# Fitting a nanobody to an aromatic stretch of a SWIM-type domain

How do you grip a protein surface that offers aromatic rings, backbone groups and charges side by side? Rings suit nonpolar company, while polar groups need new partners once their water is displaced. That is the problem posed by our target, a SWIM-type domain-containing protein from Acrocarpospora, or possibly one domain of it.

Target sequence: MAARSLHELAESQLSATTPQARIRGRELEMAGAVQVLRFTPRMVVAEVDDSTTRVEMGVTDEYLWWYCSCVEGRTGAFCGHCVATALAIGRTPR

Starting nanobody: QVQLQESGGGLVQPGGSLTLSCAASGYDSSIPFFGWFRQAPGKENEGVAAIFTNTDYTTYADSVKGRFTISRDNAKDTVYLRMNSLKPEDTAIYYCASGNNLGLSPDQYKYWGQGTQVTVSS

This is the structural model for those sequences.
Amino acid sequence: MAARSLHELAESQLSATTPQARIRGRELEMAGAVQVLRFTPRMVVAEVDDSTTRVEMGVTDEYLWWYCSCVEGRTGAFCGHCVATALAIGRTPR
Amino acid sequence: QVQLQESGGGLVQPGGSLTLSCAASGYDSSIPFFGWFRQAPGKENEGVAAIFTNTDYTTYADSVKGRFTISRDNAKDTVYLRMNSLKPEDTAIYYCASGNNLGLSPDQYKYWGQGTQVTVSS
């Protein structure tokens, strides 16, 4: 069985994310605020130019994990910075 | 497959201290989140503390802040919970778990140990 990619799992997480976080993440991504520092099939490290936040996301055993250094992310939320990073790495032509 | 094994539980008097250990083994992929959870008789499983091992950022339940400390060793294969100023309400089975974020919700954690009993009683 083929494993789902980081991009696929991150995109799937967006539907479970609050509208506020989705709106903020799209704004940040469209503004070019996401700088991807490391990107592999299983993991991304990014810096988001919104008070210099750090996002890390990855895939283990077919499920997504995530971290963001912002206040919301420190409580486990898939925050706007996580959304922005997911959009930046998950962009596909369509 | 990730395997987690707790140790260090026991009987202690109010005001006492214990340090719990969680040994992680058997993994081919690293999950960088570990948490401690506890369940007292008749109560729901509750998150106590969690750590993101890539940066060592930690979070705590309000009920244990200032008394408990989650940490890990340099090899990242053992996670600790140092518990100080223990109270009778800390009596519970303590579980080590590995999850997908710093949240303290049990449903965000996929791998679980078998638990170690902590009893705080005079």

We number each chain sequentially, without an antibody numbering scheme. Every structure and every change in binding here is computed, not measured.

The site centers on a target strand running from Y63 to Y67, with E56 on another strand and R74, T75 and G76 nearby. All three of the nanobody's binding loops, CDR1, CDR2 and CDR3, reach it. We compare each variant with the best design so far, which we call the template.

## 1. Positions 100, 101 and 110

We begin in CDR3 with N to F at position 100, N to S at position 101 and K to R at position 110. The variant ranks about level with the start, which remains the template.

F100 gives up asparagine's hydrogen bond to the backbone of target L64 and lies against T60, Y63 and W65, keeping the backbone pairing with W66. S101 touches target W66 but leaves G76, and R110 adds a hydrogen bond to target Y63. Gains and losses may be canceling.

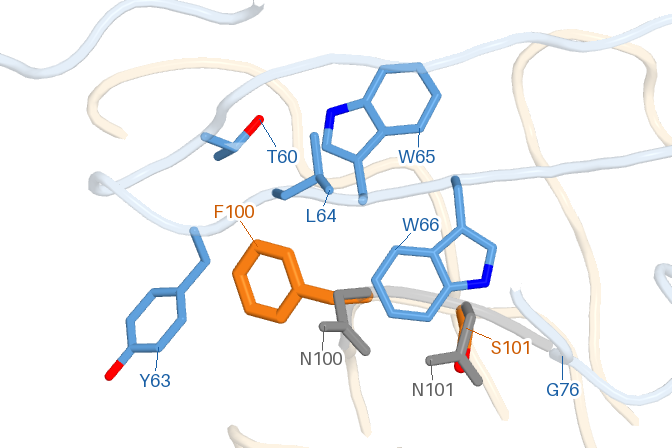
N to F at position 100 and N to S at position 101 near target Y63, W65, W66 and G76, with old side chains gray, new ones orange and target residues blue. Here and below, any dashes link polar atoms that lie close in one sampled model; some don't hold up in repeat predictions, and the text doesn't count them.

## 2. Position 101

Now take N to S at position 101 alone. Predicted affinity rises, and this becomes the template.

Like asparagine, serine rests against target W66 and G76, but it also hydrogen-bonds to the G76 backbone. Next door, binder L102 gains a backbone bond to G76 too. A short polar side chain probably lets the loop settle closer.

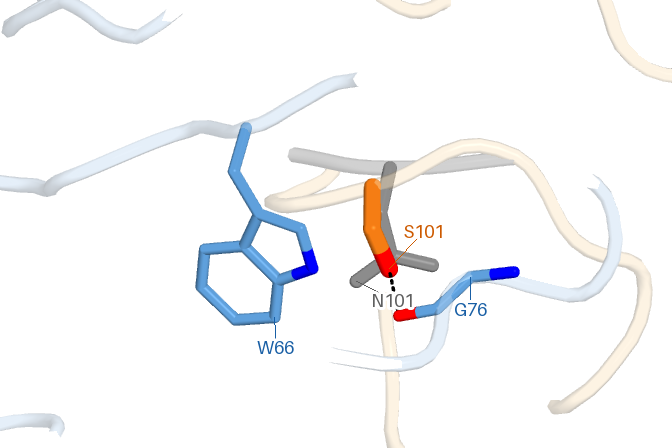
N to S at position 101, with target W66 and G76.

## 3. Position 33

In CDR1 we change F to I at position 33. The calculation favors it, so we keep it.

Phenylalanine spans target W65, W66 and Y67, whereas isoleucine reaches only W65. Binder I31 now meets target T60 and W65, while several hydrogen bonds shift or vanish. Perhaps the smaller side chain eases crowding, though the contacts alone don't explain the gain.

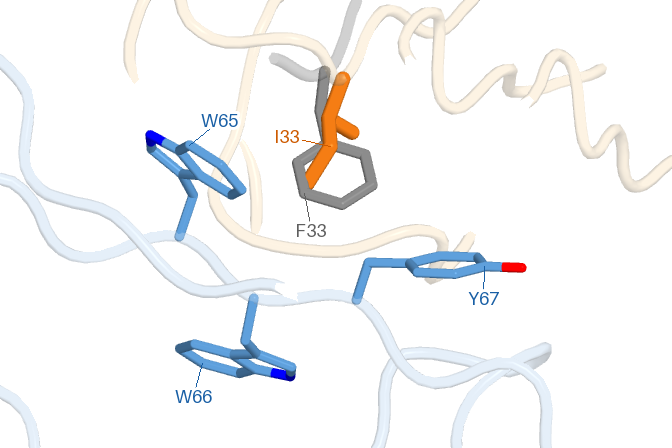
F to I at position 33, with target W65, W66 and Y67.

## 4. Positions 99, 102 and 103

Back in CDR3, we try G to R at position 99, L to G at position 102 and G to V at position 103. This variant ranks far lower and is set aside.

The model cannot place it reliably. In the template, L102 leans on target Y67, and the glycines graze Y63, W65, T75 and G76. Added bulk, lost leucine contact or an altered loop shape could each be responsible.

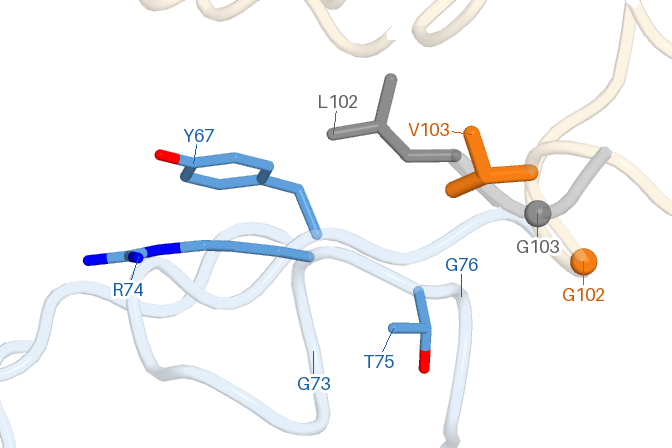
L to G at position 102 and G to V at position 103, laid onto the template's pose near target Y67, T75 and G76.

## 5. Positions 33 and 55

Next come I to F at position 33 and, in CDR2, T to I at position 55. The pair is predicted to bind worse, and the template stands.

F33 regains target W66 and Y67, and I55 settles against Y67, but binder I31 loses W65 and binder Y57 loses Y67. The new contacts may be displacing useful ones. That fits variant 3, although position 55 could share the blame.

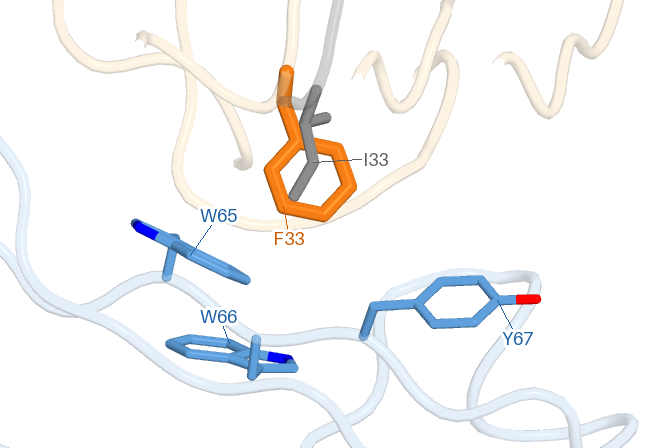
I to F at position 33, with target W65, W66 and Y67.

## 6. Positions 29 and 52

We combine S to N at position 29, in CDR1, with F to P at position 52, in CDR2. Predicted affinity falls steeply, so neither is kept.

No dependable complex emerges. S29 only skims target V59 and T60, while F52 lies across E56, W65 and Y67. Proline removes that ring and constrains the backbone, making it the likelier culprit.

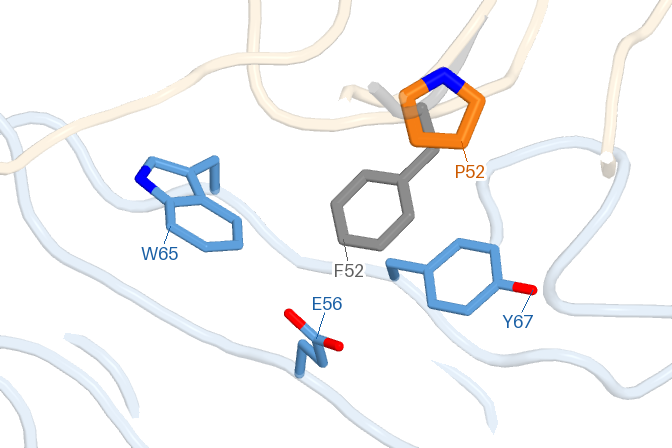
F to P at position 52, laid onto the template's pose beside target E56, W65 and Y67.

## 7. Position 100

Here is N to F at position 100 by itself. The ranking hardly moves, and we retain asparagine.

Both residues contact target Y63 and W66 and pair with the W66 backbone. A hydrogen bond to Y63 disappears, while binder K110 and Y111 gain bonds to target Y63 and D61. Backbone pairing needs no particular side chain, which may explain the tolerance.

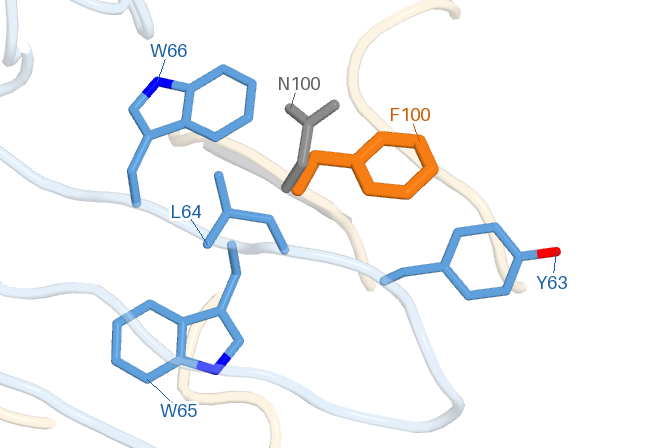
N to F at position 100, with target Y63 through W66.

## 8. Position 101

What about S to D at position 101? By the model, this variant is far less likely to bind, and serine stays.

Its binding geometry is left uncertain. Serine's hydroxyl can donate or accept a hydrogen bond at target G76. Aspartate normally only accepts, and its charge would probably be costly to bury beside target W66.

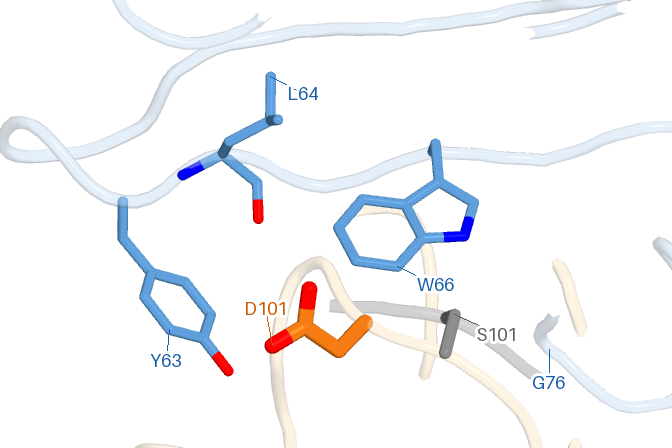
S to D at position 101, laid onto the template's pose near target W66 and G76.

## 9. Position 101

We try S to G at position 101. It ranks lower, leaving the template unchanged.

Glycine only brushes target W66 and G76, and serine's hydrogen bond is gone. Binder N100 regains its bond to the target L64 backbone, apparently without making up the difference. Smallness alone does not seem enough here.

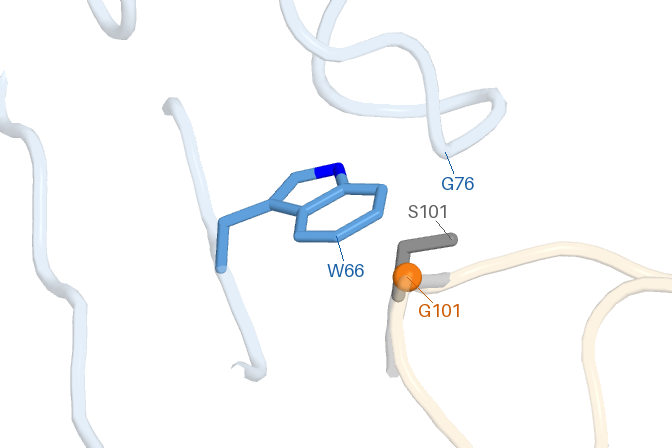
S to G at position 101, with target W66 and G76.

## 10. Position 54

Over in CDR2, we make N to Y at position 54. The calculation disfavors it, and we keep N54.

Asparagine hydrogen-bonds to target E56, and tyrosine trades that for contact with M43 and W65. The extra nonpolar contact probably fails to compensate for leaving a carboxylate without its partner.

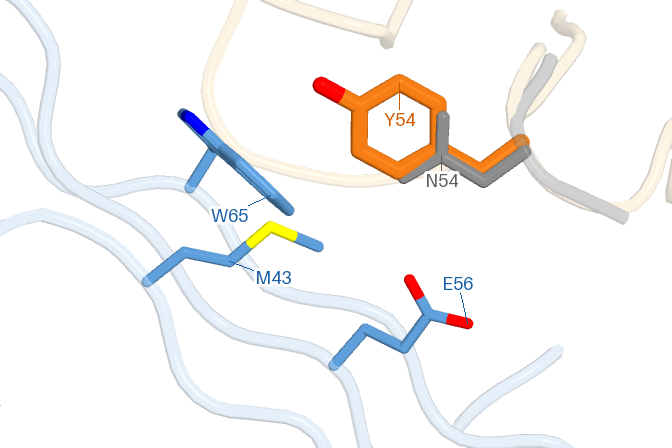
N to Y at position 54, with target M43, E56 and W65.

## 11. Position 52

This variant carries only F to L at position 52. It is predicted to bind far worse and is dropped.

As with proline, the model finds no trustworthy placement. Leucine is hydrophobic too, but lacks the flat ring that meets target E56, W65 and Y67. Shape and aromatic character therefore seem to matter.

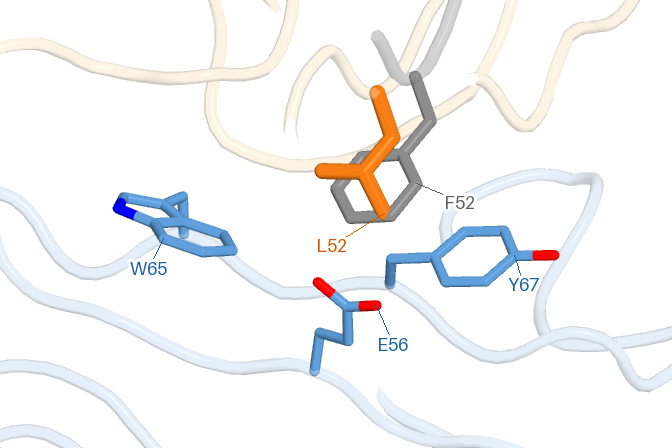
F to L at position 52, laid onto the template's pose beside target E56, W65 and Y67.

## 12. Position 59

Still in CDR2, we change T to E at position 59. Predicted affinity is essentially unchanged, so threonine remains.

Threonine has no consistent target contact, and glutamate merely grazes target R74, forming no salt bridge. Elsewhere, bonds to target D61 appear while contacts with W65 and Y63 fade. Opposite charges nearby need not make a useful pair.

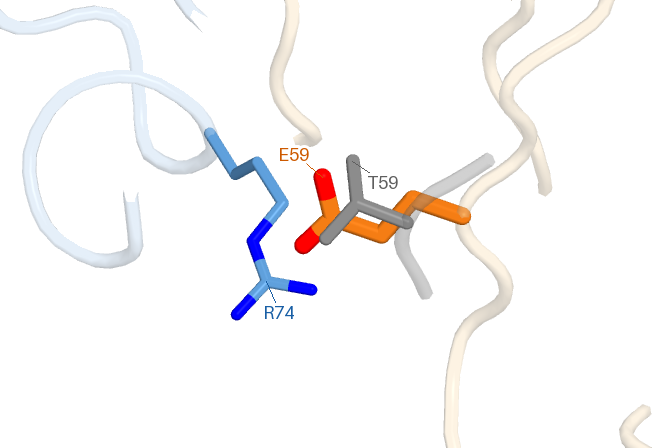
T to E at position 59, with target R74.

## 13. Positions 29, 100 and 102

We bring together S to M at position 29, N to T at position 100 and L to W at position 102. The variant ranks far below the template, and none is carried forward.

M29 reaches target R42 and the T60 region. T100 keeps the backbone pairing with target W66 but leaves Y63 for W65. W102 meets target R74 instead of Y67, which binder Y57 also loses. Uncovering Y67 may be costly, but we cannot separate the mutations.

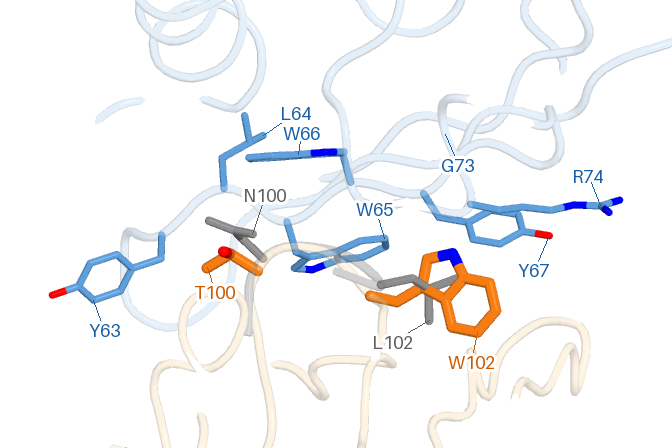
L to W at position 102 and N to T at position 100, with target Y63, W65, W66, Y67 and R74.

## 14. Positions 30 and 110

Now we pair S to Y at position 30, in CDR1, with K to R at position 110. The model rates this more likely to bind, and it becomes the template.

Serine only skims target T60, whereas Y30 bonds to it through its own backbone. R110 rests on target Y63, as lysine does. Binder V2 and D28 gain bonds to target D61, while binder I31 loses contacts. CDR1 may be reseating, though neither mutation is tested alone.

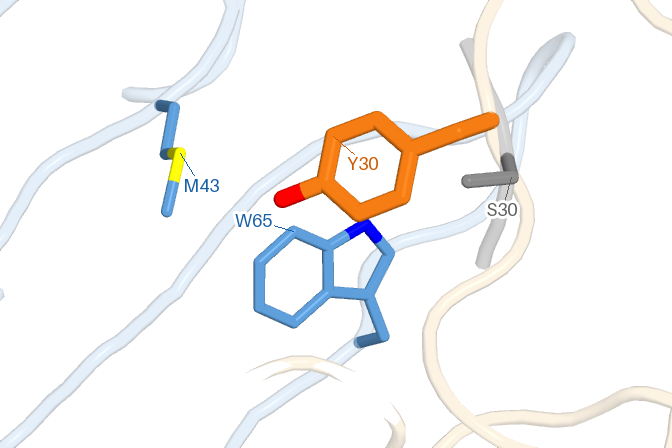
S to Y at position 30, with target M43 and W65.

## 15. Positions 59, 103 and 110

The mutations are T to H at position 59, G to D at position 103 and R to K at position 110. Predicted affinity rises, and all three go into the template.

H59 lies against target T75, and D103 pairs backbone to backbone with T75, which glycine only grazed. Binder L102 gains target R74 and T75, and K110 stays on Y63. A closer fit around T75 plausibly outweighs binder D28's lost links to target R42 and D61, but the credit is shared.

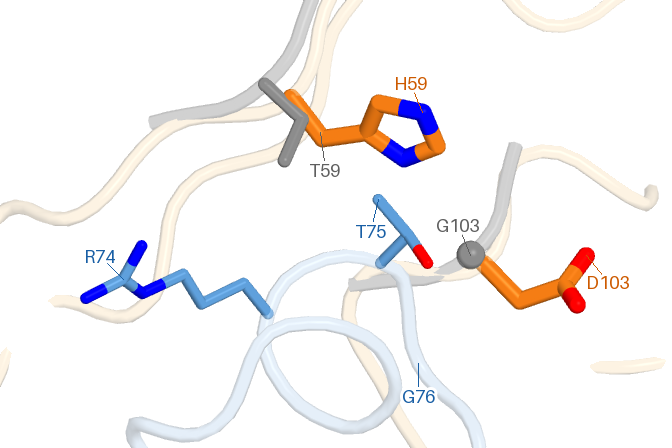
G to D at position 103 and T to H at position 59, with target R74, T75 and G76.

## 16. Position 103

We follow with D to P at position 103. The calculation strongly disfavors it, so aspartate stays.

The model cannot settle on a bound arrangement. Proline has no backbone NH and restricts the loop's turn, and either could disrupt the pairing with target T75.

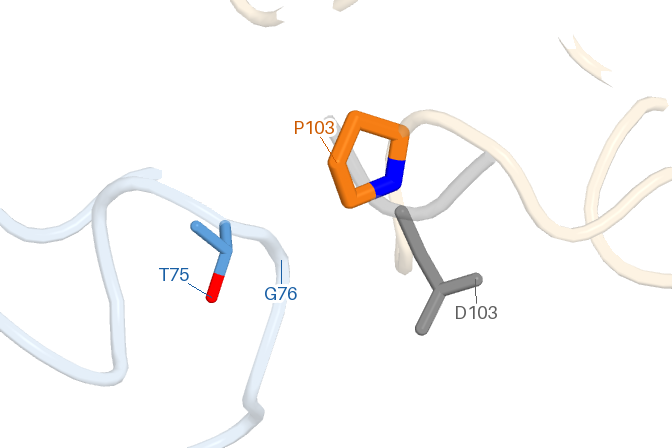
D to P at position 103, laid onto the template's pose near target T75 and G76.

## 17. Positions 27, 110 and 111

Consider Y to F at position 27, K to L at position 110 and Y to K at position 111. The result is roughly a tie in the ranking, and the template holds.

Position 27, in CDR1, stays clear of the target, and L110 rests on target Y63 as lysine does. K111 loses tyrosine's hydrogen bond to target D61 and its contact with Y63, while binder V2 moves against D61. This edge appears forgiving.

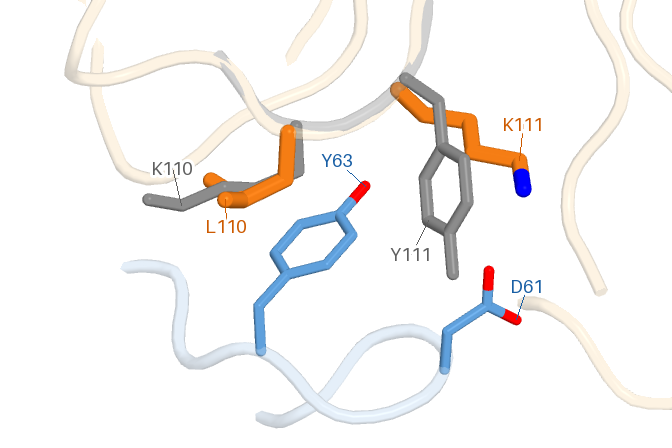
Y to K at position 111 and K to L at position 110, with target D61 and Y63.

## 18. Positions 31, 101 and 103

We try I to V at position 31, S to A at position 101 and D to L at position 103. Predicted affinity drops sharply, and we keep none of them.

V31, like isoleucine, only brushes target T60 and Y63. A101 still touches target W66 and G76 but lacks serine's hydrogen bond. L103 meets target G76 and loses the T75 pairing, and binder L102 loses R74 and T75. The CDR3 mutations seem the likelier cause.

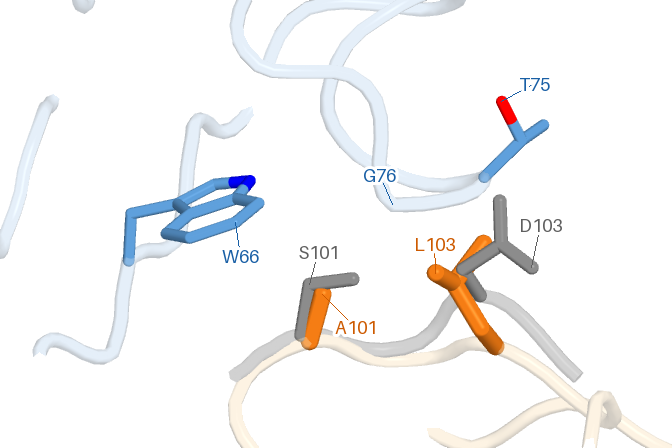
S to A at position 101 and D to L at position 103, with target W66, T75 and G76.

## 19. Position 101

Here we make S to K at position 101. It ranks far lower, and serine is retained.

Lysine contacts target W66 and G76 without the hydrogen bond. Binder H59 loses target T75, and binder L102 loses R74 and T75. The long, charged side chain probably pushes this part of the interface apart.

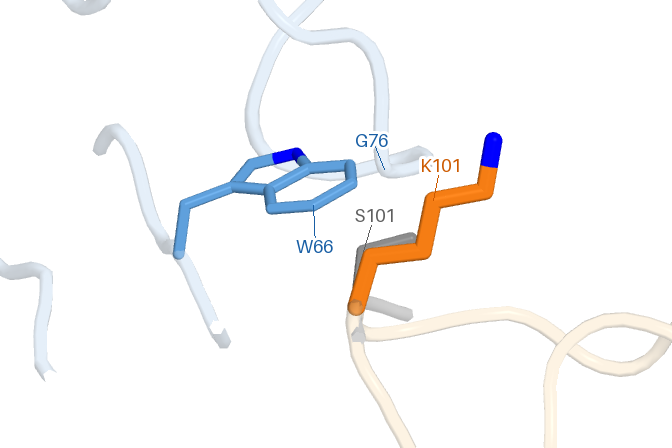
S to K at position 101, with target W66 and G76.

## What this target wants

The best design is variant 15, which ranks far above the start and has a confidently modelled interface. Its new residues are Y30, I33, H59, S101 and D103.

Final sequence: QVQLQESGGGLVQPGGSLTLSCAASGYDSYIPIFGWFRQAPGKENEGVAAIFTNTDYTHYADSVKGRFTISRDNAKDTVYLRMNSLKPEDTAIYYCASGNSLDLSPDQYKYWGQGTQVTVSS

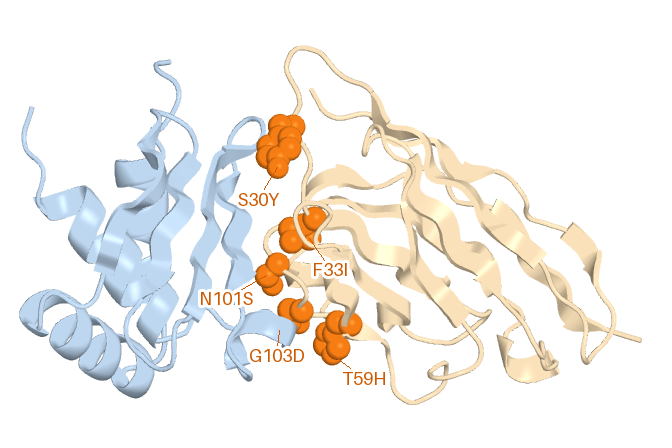
The whole final complex, with the target pale blue, the binder pale orange and side chains that differ from the start as orange spheres.

In CDR2, the predictions favor an aromatic ring at position 52 against target W65 and Y67, and a hydrogen-bond donor at 54 for target E56. In CDR3, they favor backbone pairing with target W66 at position 100 and a small hydroxyl at 101 for target G76.

The preferred design also has L102 against target Y67, R74 and T75, H59 and D103 at T75, and Y30 against W65, though these were never tested singly against their original residues. Isoleucine is favored over phenylalanine at 33, while positions 110 and 111 appear more tolerant.

The calculations argue against losing the ring at 52, putting tyrosine at 54, placing a charge or glycine at 101, and using proline at 103. Above all, they favor side chains that let the loops sit close and keep their hydrogen bonds, even where a larger one would touch more of the target.